# Side-chain swaps in a nanobody against a bacterial iron chaperone

The target is a bacterial iron chaperone.

Target sequence: MAAAPEPLRALLTRLRVQLSQALPDAEEVMMYGMPGFRIDGALVAGYAAFSKQCGLYIDPGAIADNAEAISALNLKATKTGVTFSAARPITDALVKTLAVASRHKKGVQGLD

Starting nanobody (VHH), numbered sequentially along the chain: QVQLVESGGGLVQPGRSLRLSCAASGYTLSDAIIAWYRQAPGKQRELVASIMPDDRADYADSVKGRFTISRDNGKNTVYLQMNSLKPEDTAVYYCNVVFPGYWGQGTQVTVSS

The two are predicted to dock like this:
């Protein structure tokens, strides 16, 4: 994250804040070469910068259940990730929704 | 139906090399974060190596410099090249799709004189 170029670094910094708020009981970790949020040994969300965009990685069930919201923001998704950029930003609300959904799909226990 | 099949394990002498393969069916690996884990008898499963969709790799300190993870998207397969093998590398090696958590059945690697 610290090595990410602007504007990507700013986007990831904001994403991290939203993930932390949505997953208050999670441990912030570096895993698989990326920062992420872990609950009970399971990585619930991870994020990374690429050359021109950022990625948010979560449970594929969370992506599937929220496909309409993702599409409404003109974001690209794979089975396990959503990409975003300054030109195609992800909203704080959607980040929080996806994080909570990912936690539920992984079956982990925790705080609201 | 998703299947991950590991292969390439075996019995080798210390200092030798093995190449493990993880072939996927029912799932396309090119967009996935793929990891290799290992589990020795009586120990917890540990992360060995991982590869991101852009081919960025990460390694456990115990294998860095000796093991190399790679991907062949045309064959839908991930590899683990294991050089300079040591007895402490003896374990069952598992391929893992990190999200949502698909696992293979494992391949045994035994490093012994």
């Amino acid at each position: 994250m610290a090595a990410a170029p602007e504007p990507l670094r700013a986007l990831l910094t904001r994403l991290r804040v939203q993930l932390s708020q949505a997953l208050p009981d999670a441990e912030e970790v570096m895993m698989y070469g990326m920062p992420g949020f872990r609950i009970d040994g399971a990585l619930v969300a991870g994020y990374a910068a690429f050359s021109k965009q950022c990625g948010l990685y979560i449970d594929p069930g969370a992506i599937a259940d929220n496909a309409e919201a993702i599409s409404a923001l003109n974001l690209k998704a794979t089975k396990t990730g959503v990409t975003f950029s300054a030109a195609r930003p992800i909203t704080d609300a959607l980040v929080k929704t996806l994080a909570v959904a990912s936690r539920h799909k992984k079956g982990v226990q925790g705080l609201d | 139906q998703v299947q991950l099949v590991e292969s390439g394990g075996g019995l080798v002498q210390p200092g030798r090399s093995l190449r493990l393969s993880c072939a996927a069916s029912g799932y396309t690996l090119s967009d996935a974060i793929i990891a290799w884990y290992r589990q020795a008898p009586g120990k917890q499963r540990e992360l060995v190596a991982s590869i991101m969709p852009d081919d960025r790799a990460d390694y456990a300190d115990s294998v860095k410099g000796r093991f190399t993870i790679s991907r062949d998207n045309g064959k839908n397969t991930v590899y683990l090249q294991m050089n300079s093998l040591k007895p402490e590398d003896t374990a069952v090696y598992y391929c893992n799709v990190v999200f949502p958590g698909y696992w293979g059945q494992g391949t045994q690697v035994t490093v012994s004189s």

Every structure and binding outcome described here is a computational prediction, not a measurement.

## 1. S to K at position 30

The starting nanobody is the first template, the design against which a mutant is judged. Its S30, in CDR1, has no lasting contact with the target. Predicted affinity is essentially unchanged, and the template stays. K30 is also unengaged, which probably explains why the added charge matters so little.

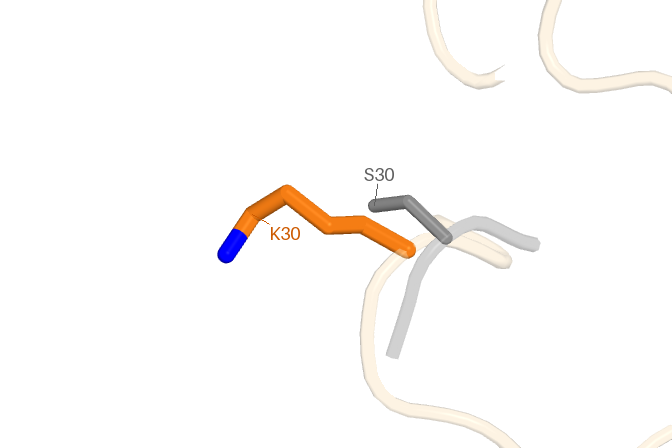
S to K at position 30, with the old side chain gray and the new one orange; target residues, blue in other close-ups, are too distant to appear. Dashes in these pictures mark polar contacts in a single prediction; the text follows the consensus of the predictions, so the two can differ.

## 2. F to S at position 99

F99, in CDR3, lies against target L43, V44, Y57, I58 and T80. With serine, predicted affinity falls steeply. S99 reaches only target T80, and a small polar group presumably leaves this largely hydrophobic patch uncovered.

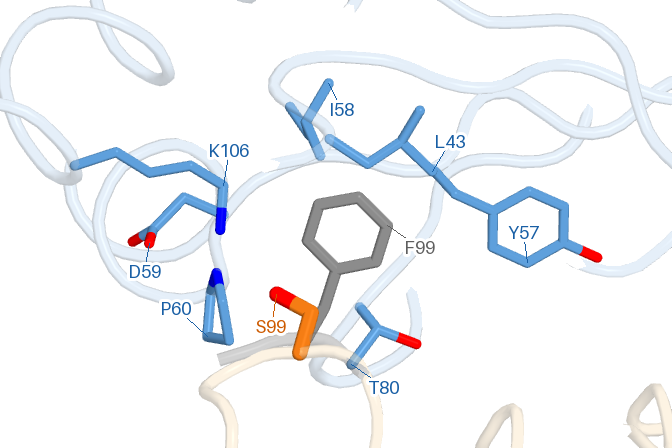
F to S at position 99, with target residues including L43, Y57, I58 and T80.

## 3. V to L at position 98

V98, also in CDR3, touches target Y32. The mutant comes out behind in the prediction. Yet L98 keeps that contact and adds target L43, while binder F99 gains target D59. The contacts do not explain the loss; the longer side chain may fit awkwardly.

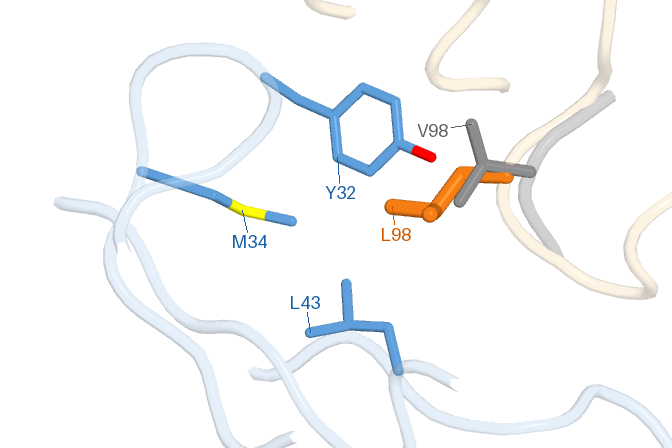
V to L at position 98, beside target Y32, M34 and L43.

## 4. P to T at position 53

P53, in CDR2, only grazes target Y57. Mutant and template are about level by the score, so proline stays. T53 rests against target Y57 and hydrogen-bonds to it, and the backbone of binder D31 bonds to target T80. These bonds may merely repay the cost of taking polar groups out of water.

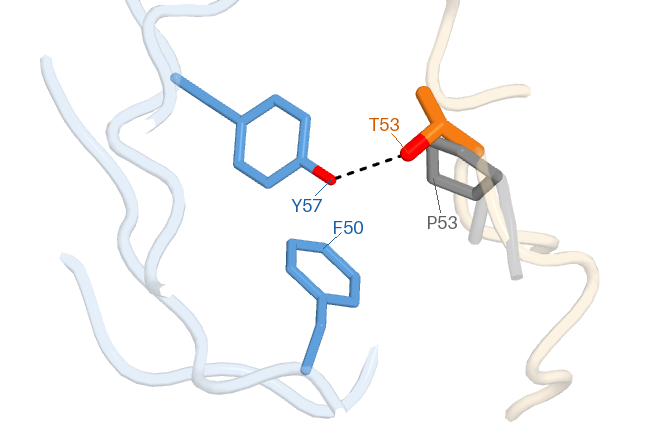
P to T at position 53, beside target F50 and Y57.

## 5. R to Y at position 56

R56, in CDR2, hydrogen-bonds to the backbone of target A49. The swap is expected to hurt badly. The mutant cannot be placed reliably on the target, so its contacts are unknown. A rigid phenol is plausibly a poor substitute for the long, flexible donor that arginine offers.

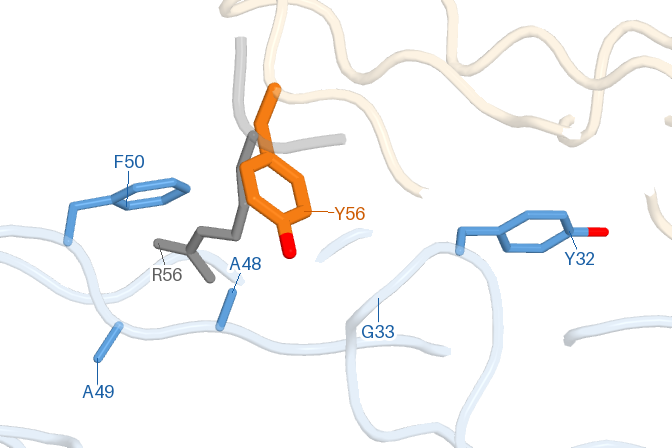
R to Y at position 56, with target residues including A48, A49 and F50.

## 6. I to S at position 33

I33, in CDR1, nestles among target Y32, M34 and Y57. Predicted affinity decreases sharply. The binding geometry is again uncertain, but serine probably lacks the nonpolar bulk to bridge these aromatic and methionine side chains.

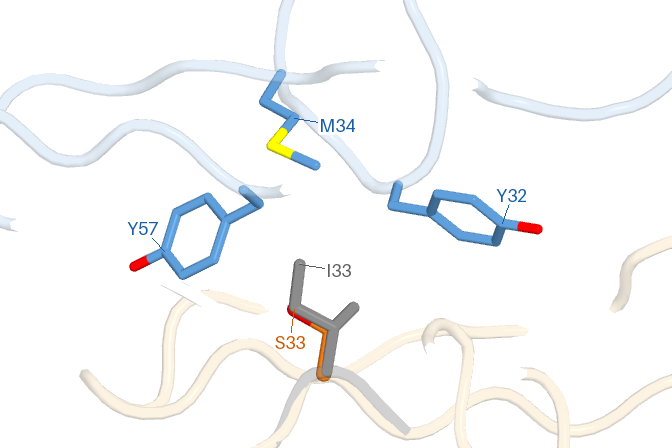
I to S at position 33, overlaid on the template's pose, with target Y32, M34 and Y57.

## 7. D to G at position 54

D54, in CDR2, lies against target F50. Predicted affinity rises, and the mutant becomes the template. G54 makes no persistent contact, so the gain may come from removing a liability: a carboxylate is poorly solvated beside a phenyl ring. Glycine might also let the loop turn more easily.

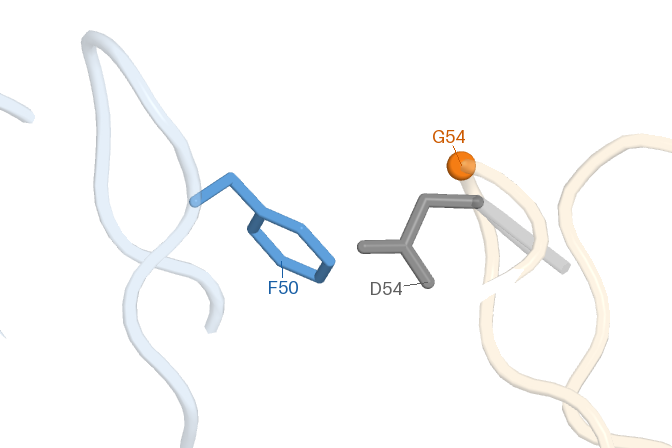
D to G at position 54, beside target F50.

## 8. V to L at position 98

This swap recurs on the template carrying G54, where V98 still touches target Y32. The mutant is far inferior by the score. L98 again meets target Y32 and L43; binder N96 gains a hydrogen bond to that tyrosine, while binder D58 loses touch with it. Extra bulk may disturb how the ring is seated.

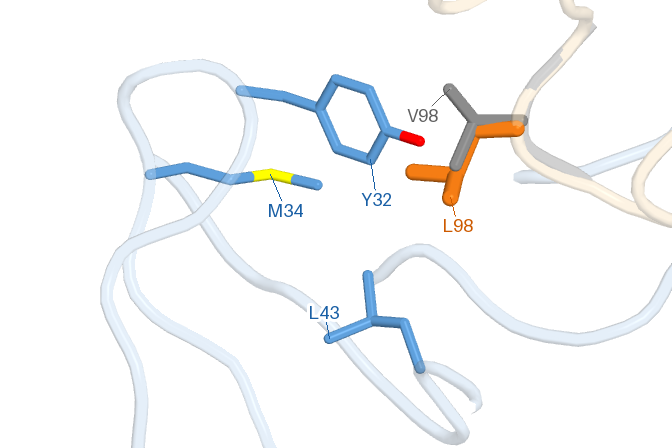
V to L at position 98, with target Y32, M34 and L43.

## 9. R to L at position 56

The template's R56 retains its hydrogen bond to the backbone of target A49. Predicted affinity decreases with leucine. L56 finds no stable partner, and its side chain cannot donate a hydrogen bond. Together with the tyrosine mutant, this suggests that arginine's reach to the target backbone matters.

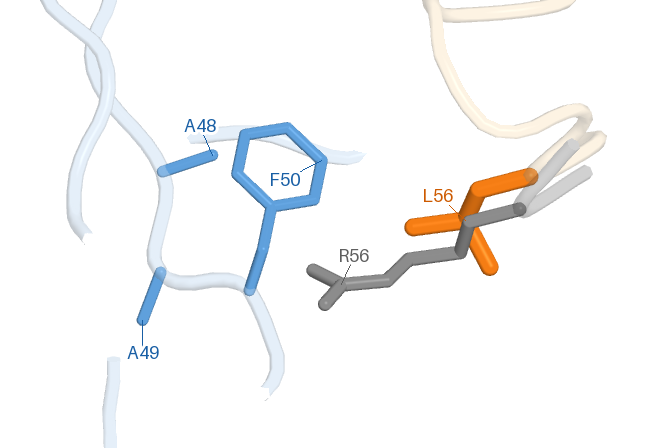
R to L at position 56, near target A48, A49 and F50.

## 10. M to L at position 52

M52, in CDR2, contacts target M34, F50 and Y57. The mutant comes out ahead in the prediction and takes over as the template. In this model L52 touches only target M34, so broader contact is not the explanation. Leucine is hydrophobic but less flexible than methionine, and may give up less freedom on binding.

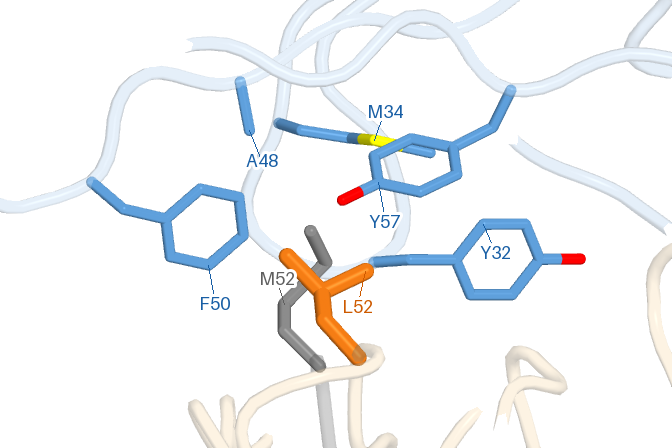
M to L at position 52, with target residues including M34, F50 and Y57.

## 11. F to Y at position 99

Binder F99 now touches target L43, V44, Y57, I58, D59 and T80. Adding a hydroxyl is expected to hurt. Y99 covers much of the same patch, reaches target P60 and K106, and hydrogen-bonds to the backbone of target L43. Meanwhile, binder D58 loses target Y32. Burying the hydroxyl may cost more than its bond returns.

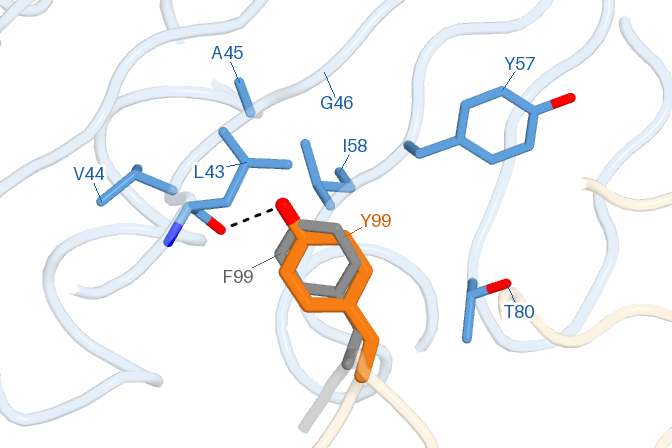
F to Y at position 99, with target residues including L43, V44, Y57 and I58.

## 12. P to A at position 100

P100, in CDR3, rests on target P60. Predicted affinity increases, and A100 joins G54 and L52 in the template. Alanine only brushes target P60 and T80, but binder Y27 gains contact with target K79, and binder I33 and F99 with target M34. Removing proline's constraint may let the surrounding residues settle more closely.

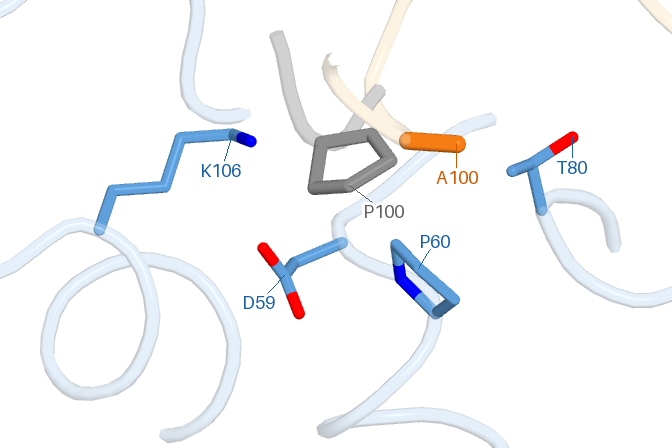
P to A at position 100, near target D59, P60, T80 and K106.

## 13. A to I at position 35

The methyl group of A35, in CDR1, meets target Y32. This mutant comes out far behind in the prediction. I35 still touches the tyrosine, but binder I33 and D58 no longer do. The larger side chain probably pushes the ring away from its other partners.

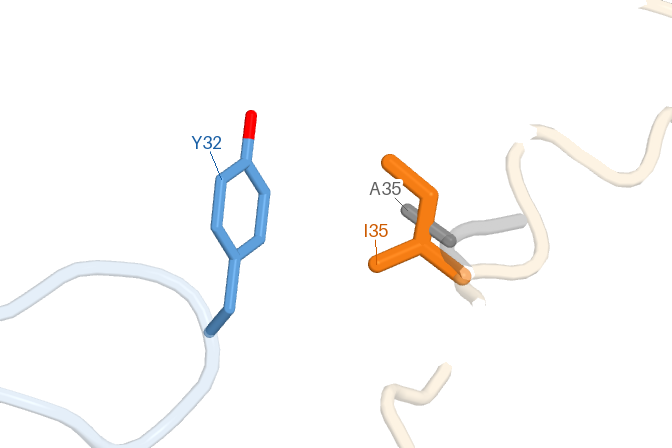
A to I at position 35, beside target Y32.

## 14. S to A at position 50

Binder S50, in CDR2, also borders target Y32. Predicted affinity falls. A50 preserves the contact, and binder L52 now reaches the same ring, so the contacts offer no clear cause. The serine hydroxyl may help to organize the pocket.

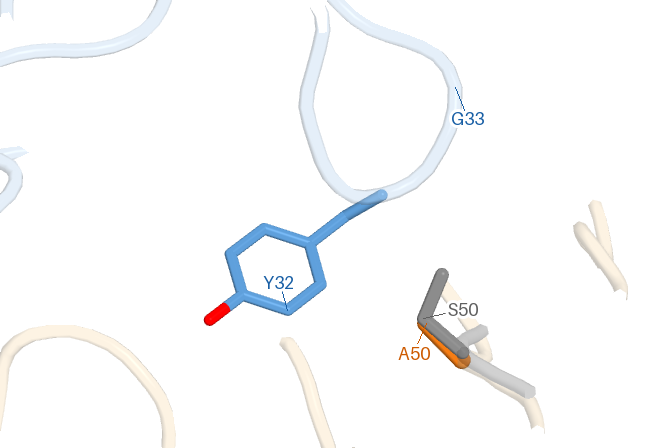
S to A at position 50, beside target Y32 and G33.

## 15. D to I at position 58

Binder D58, in CDR2, lies against target Y32 and G33. By the score, the mutant is markedly inferior. The isoleucine keeps only target G33. Binder I33 also loses target Y32, although binder Y37 packs against it and the backbone of binder G26 bonds to target K79. A branched, nonpolar residue here seems to distort the tyrosine's surroundings.

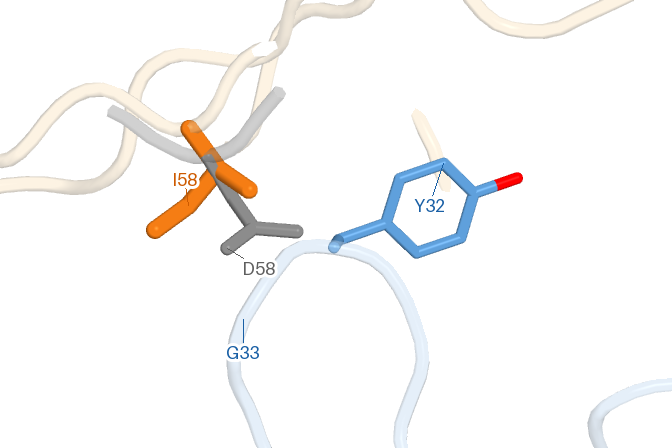
D to I at position 58, beside target Y32 and G33.

## 16. F to V at position 99

In the current template, F99 contacts target M34, L43, A45, Y57, I58 and T80, and its backbone hydrogen-bonds to target K106. Valine brings a large decrease in predicted affinity. V99 keeps the backbone bond but loses target M34, A45 and T80, and binder P53 parts from target Y57. Hydrophobicity alone appears insufficient without the ring's size and shape.

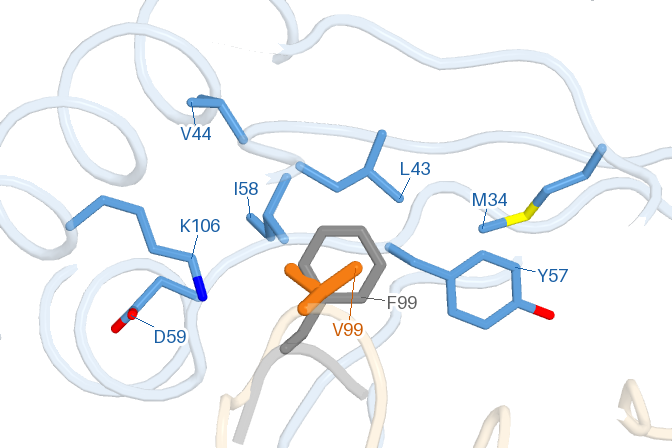
F to V at position 99, with target residues including M34, L43, Y57, I58 and K106.

## 17. I to T at position 33

Binder I33 spans target Y32, M34 and Y57. The threonine mutant is inferior by the score. T33 retains only target Y32, and new contacts from binder L52 to target Y32 and binder A100 to target P60 do not compensate. As with serine, a smaller, more polar side chain seems unable to fill the space.

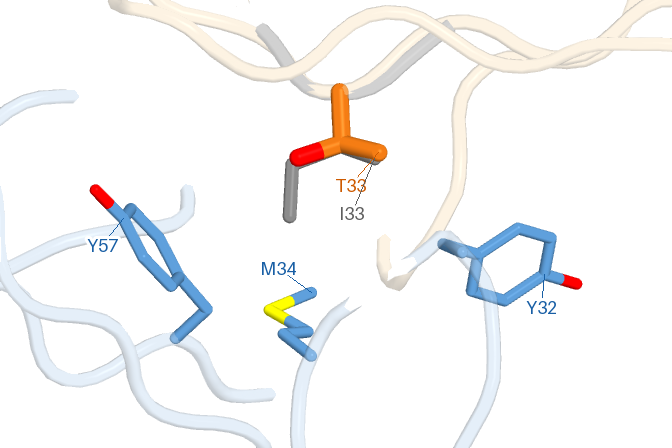
I to T at position 33, with target Y32, M34 and Y57.

## 18. F to Y at position 99

This swap returns with A100 in the template, where F99 covers the patch around target L43, Y57 and I58. Predicted affinity again falls. Y99 hydrogen-bonds to the backbones of target A45 and G46 and keeps the bond to target K106, but loses target M34. Binder L52 gains target Y32, while binder P53 loses target Y57. In both templates, the site appears to prefer a wholly nonpolar ring.

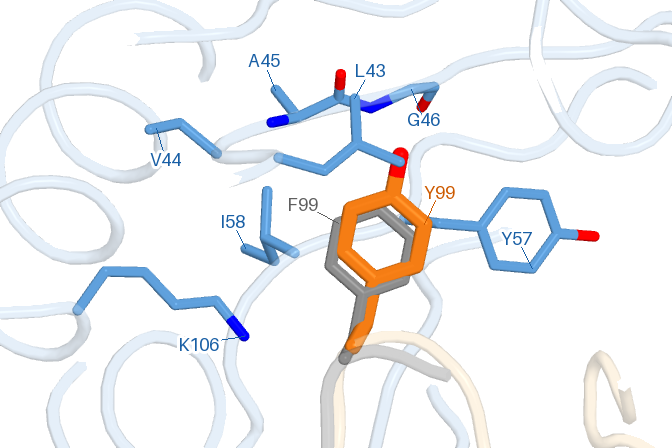
F to Y at position 99, with target residues including L43, A45, G46, Y57 and K106.

## 19. S to L at position 50

Binder S50 sits against target Y32. Leucine is expected to hurt severely. L50 contacts target M31 and M34 instead. Target Y32 loses its packing with binder I33 and A35 and its hydrogen bond with binder Y37. New contacts form, from binder L47 to target M31 and Y32 and from binder R56 to target G33, but leucine has probably crowded the tyrosine out of its pocket.

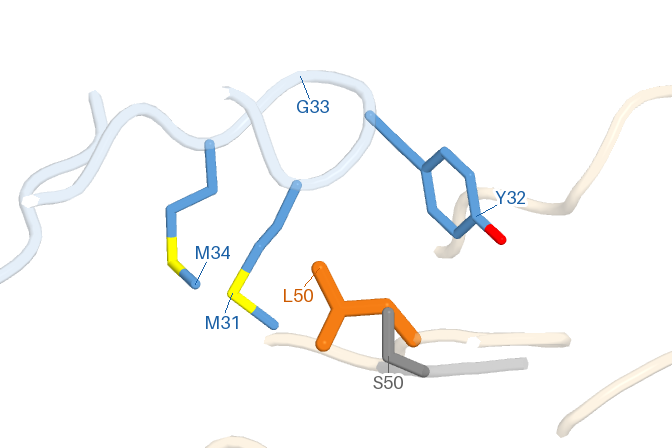
S to L at position 50, with target M31, Y32, G33 and M34.

## The final design

The best design carries D to G at position 54, M to L at position 52 and P to A at position 100. It is far superior to the starting nanobody by the score, and its interface is predicted with confidence.

Final sequence: QVQLVESGGGLVQPGRSLRLSCAASGYTLSDAIIAWYRQAPGKQRELVASILPGDRADYADSVKGRFTISRDNGKNTVYLQMNSLKPEDTAVYYCNVVFAGYWGQGTQVTVSS

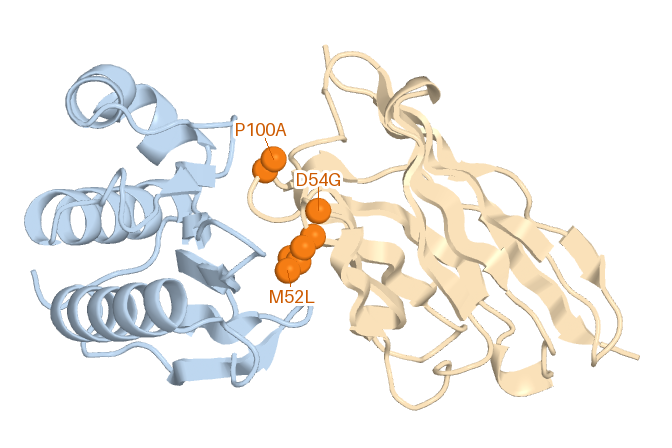
The final complex, with the target pale blue, the binder pale orange and the side chains that differ from the start as orange spheres.

## What this target wants from a binder

The predictions favor a close-fitting pocket for target Y32, formed by binder I33, A35, L47, S50, D58 and V98, with a hydrogen bond from Y37. Position 33 does best with isoleucine's nonpolar bulk, 35 with small alanine, 50 with small, polar serine, 58 with aspartate and 98 with compact valine. The framework residues Y37 and L47 are untested, as are the contacts of binder Y27 and D31 with target K79 and T78.

Outside that pocket, the predictions favor phenylalanine at binder position 99, covering the patch around target L43, Y57 and I58, and arginine at 56, reaching the backbone of target A49. The gains come beside these apparent anchors, from glycine at 54, alanine at 100 and leucine at 52, which rests on target F50 in the final model.

The swaps to avoid are those that crowd the tyrosine pocket, shrink binder residues 33 or 99, add a hydroxyl to F99, or replace the polar groups at 50, 56 and 58. Added contacts alone are a poor guide here: each swap that raises predicted affinity leaves the changed residue itself touching less of the target.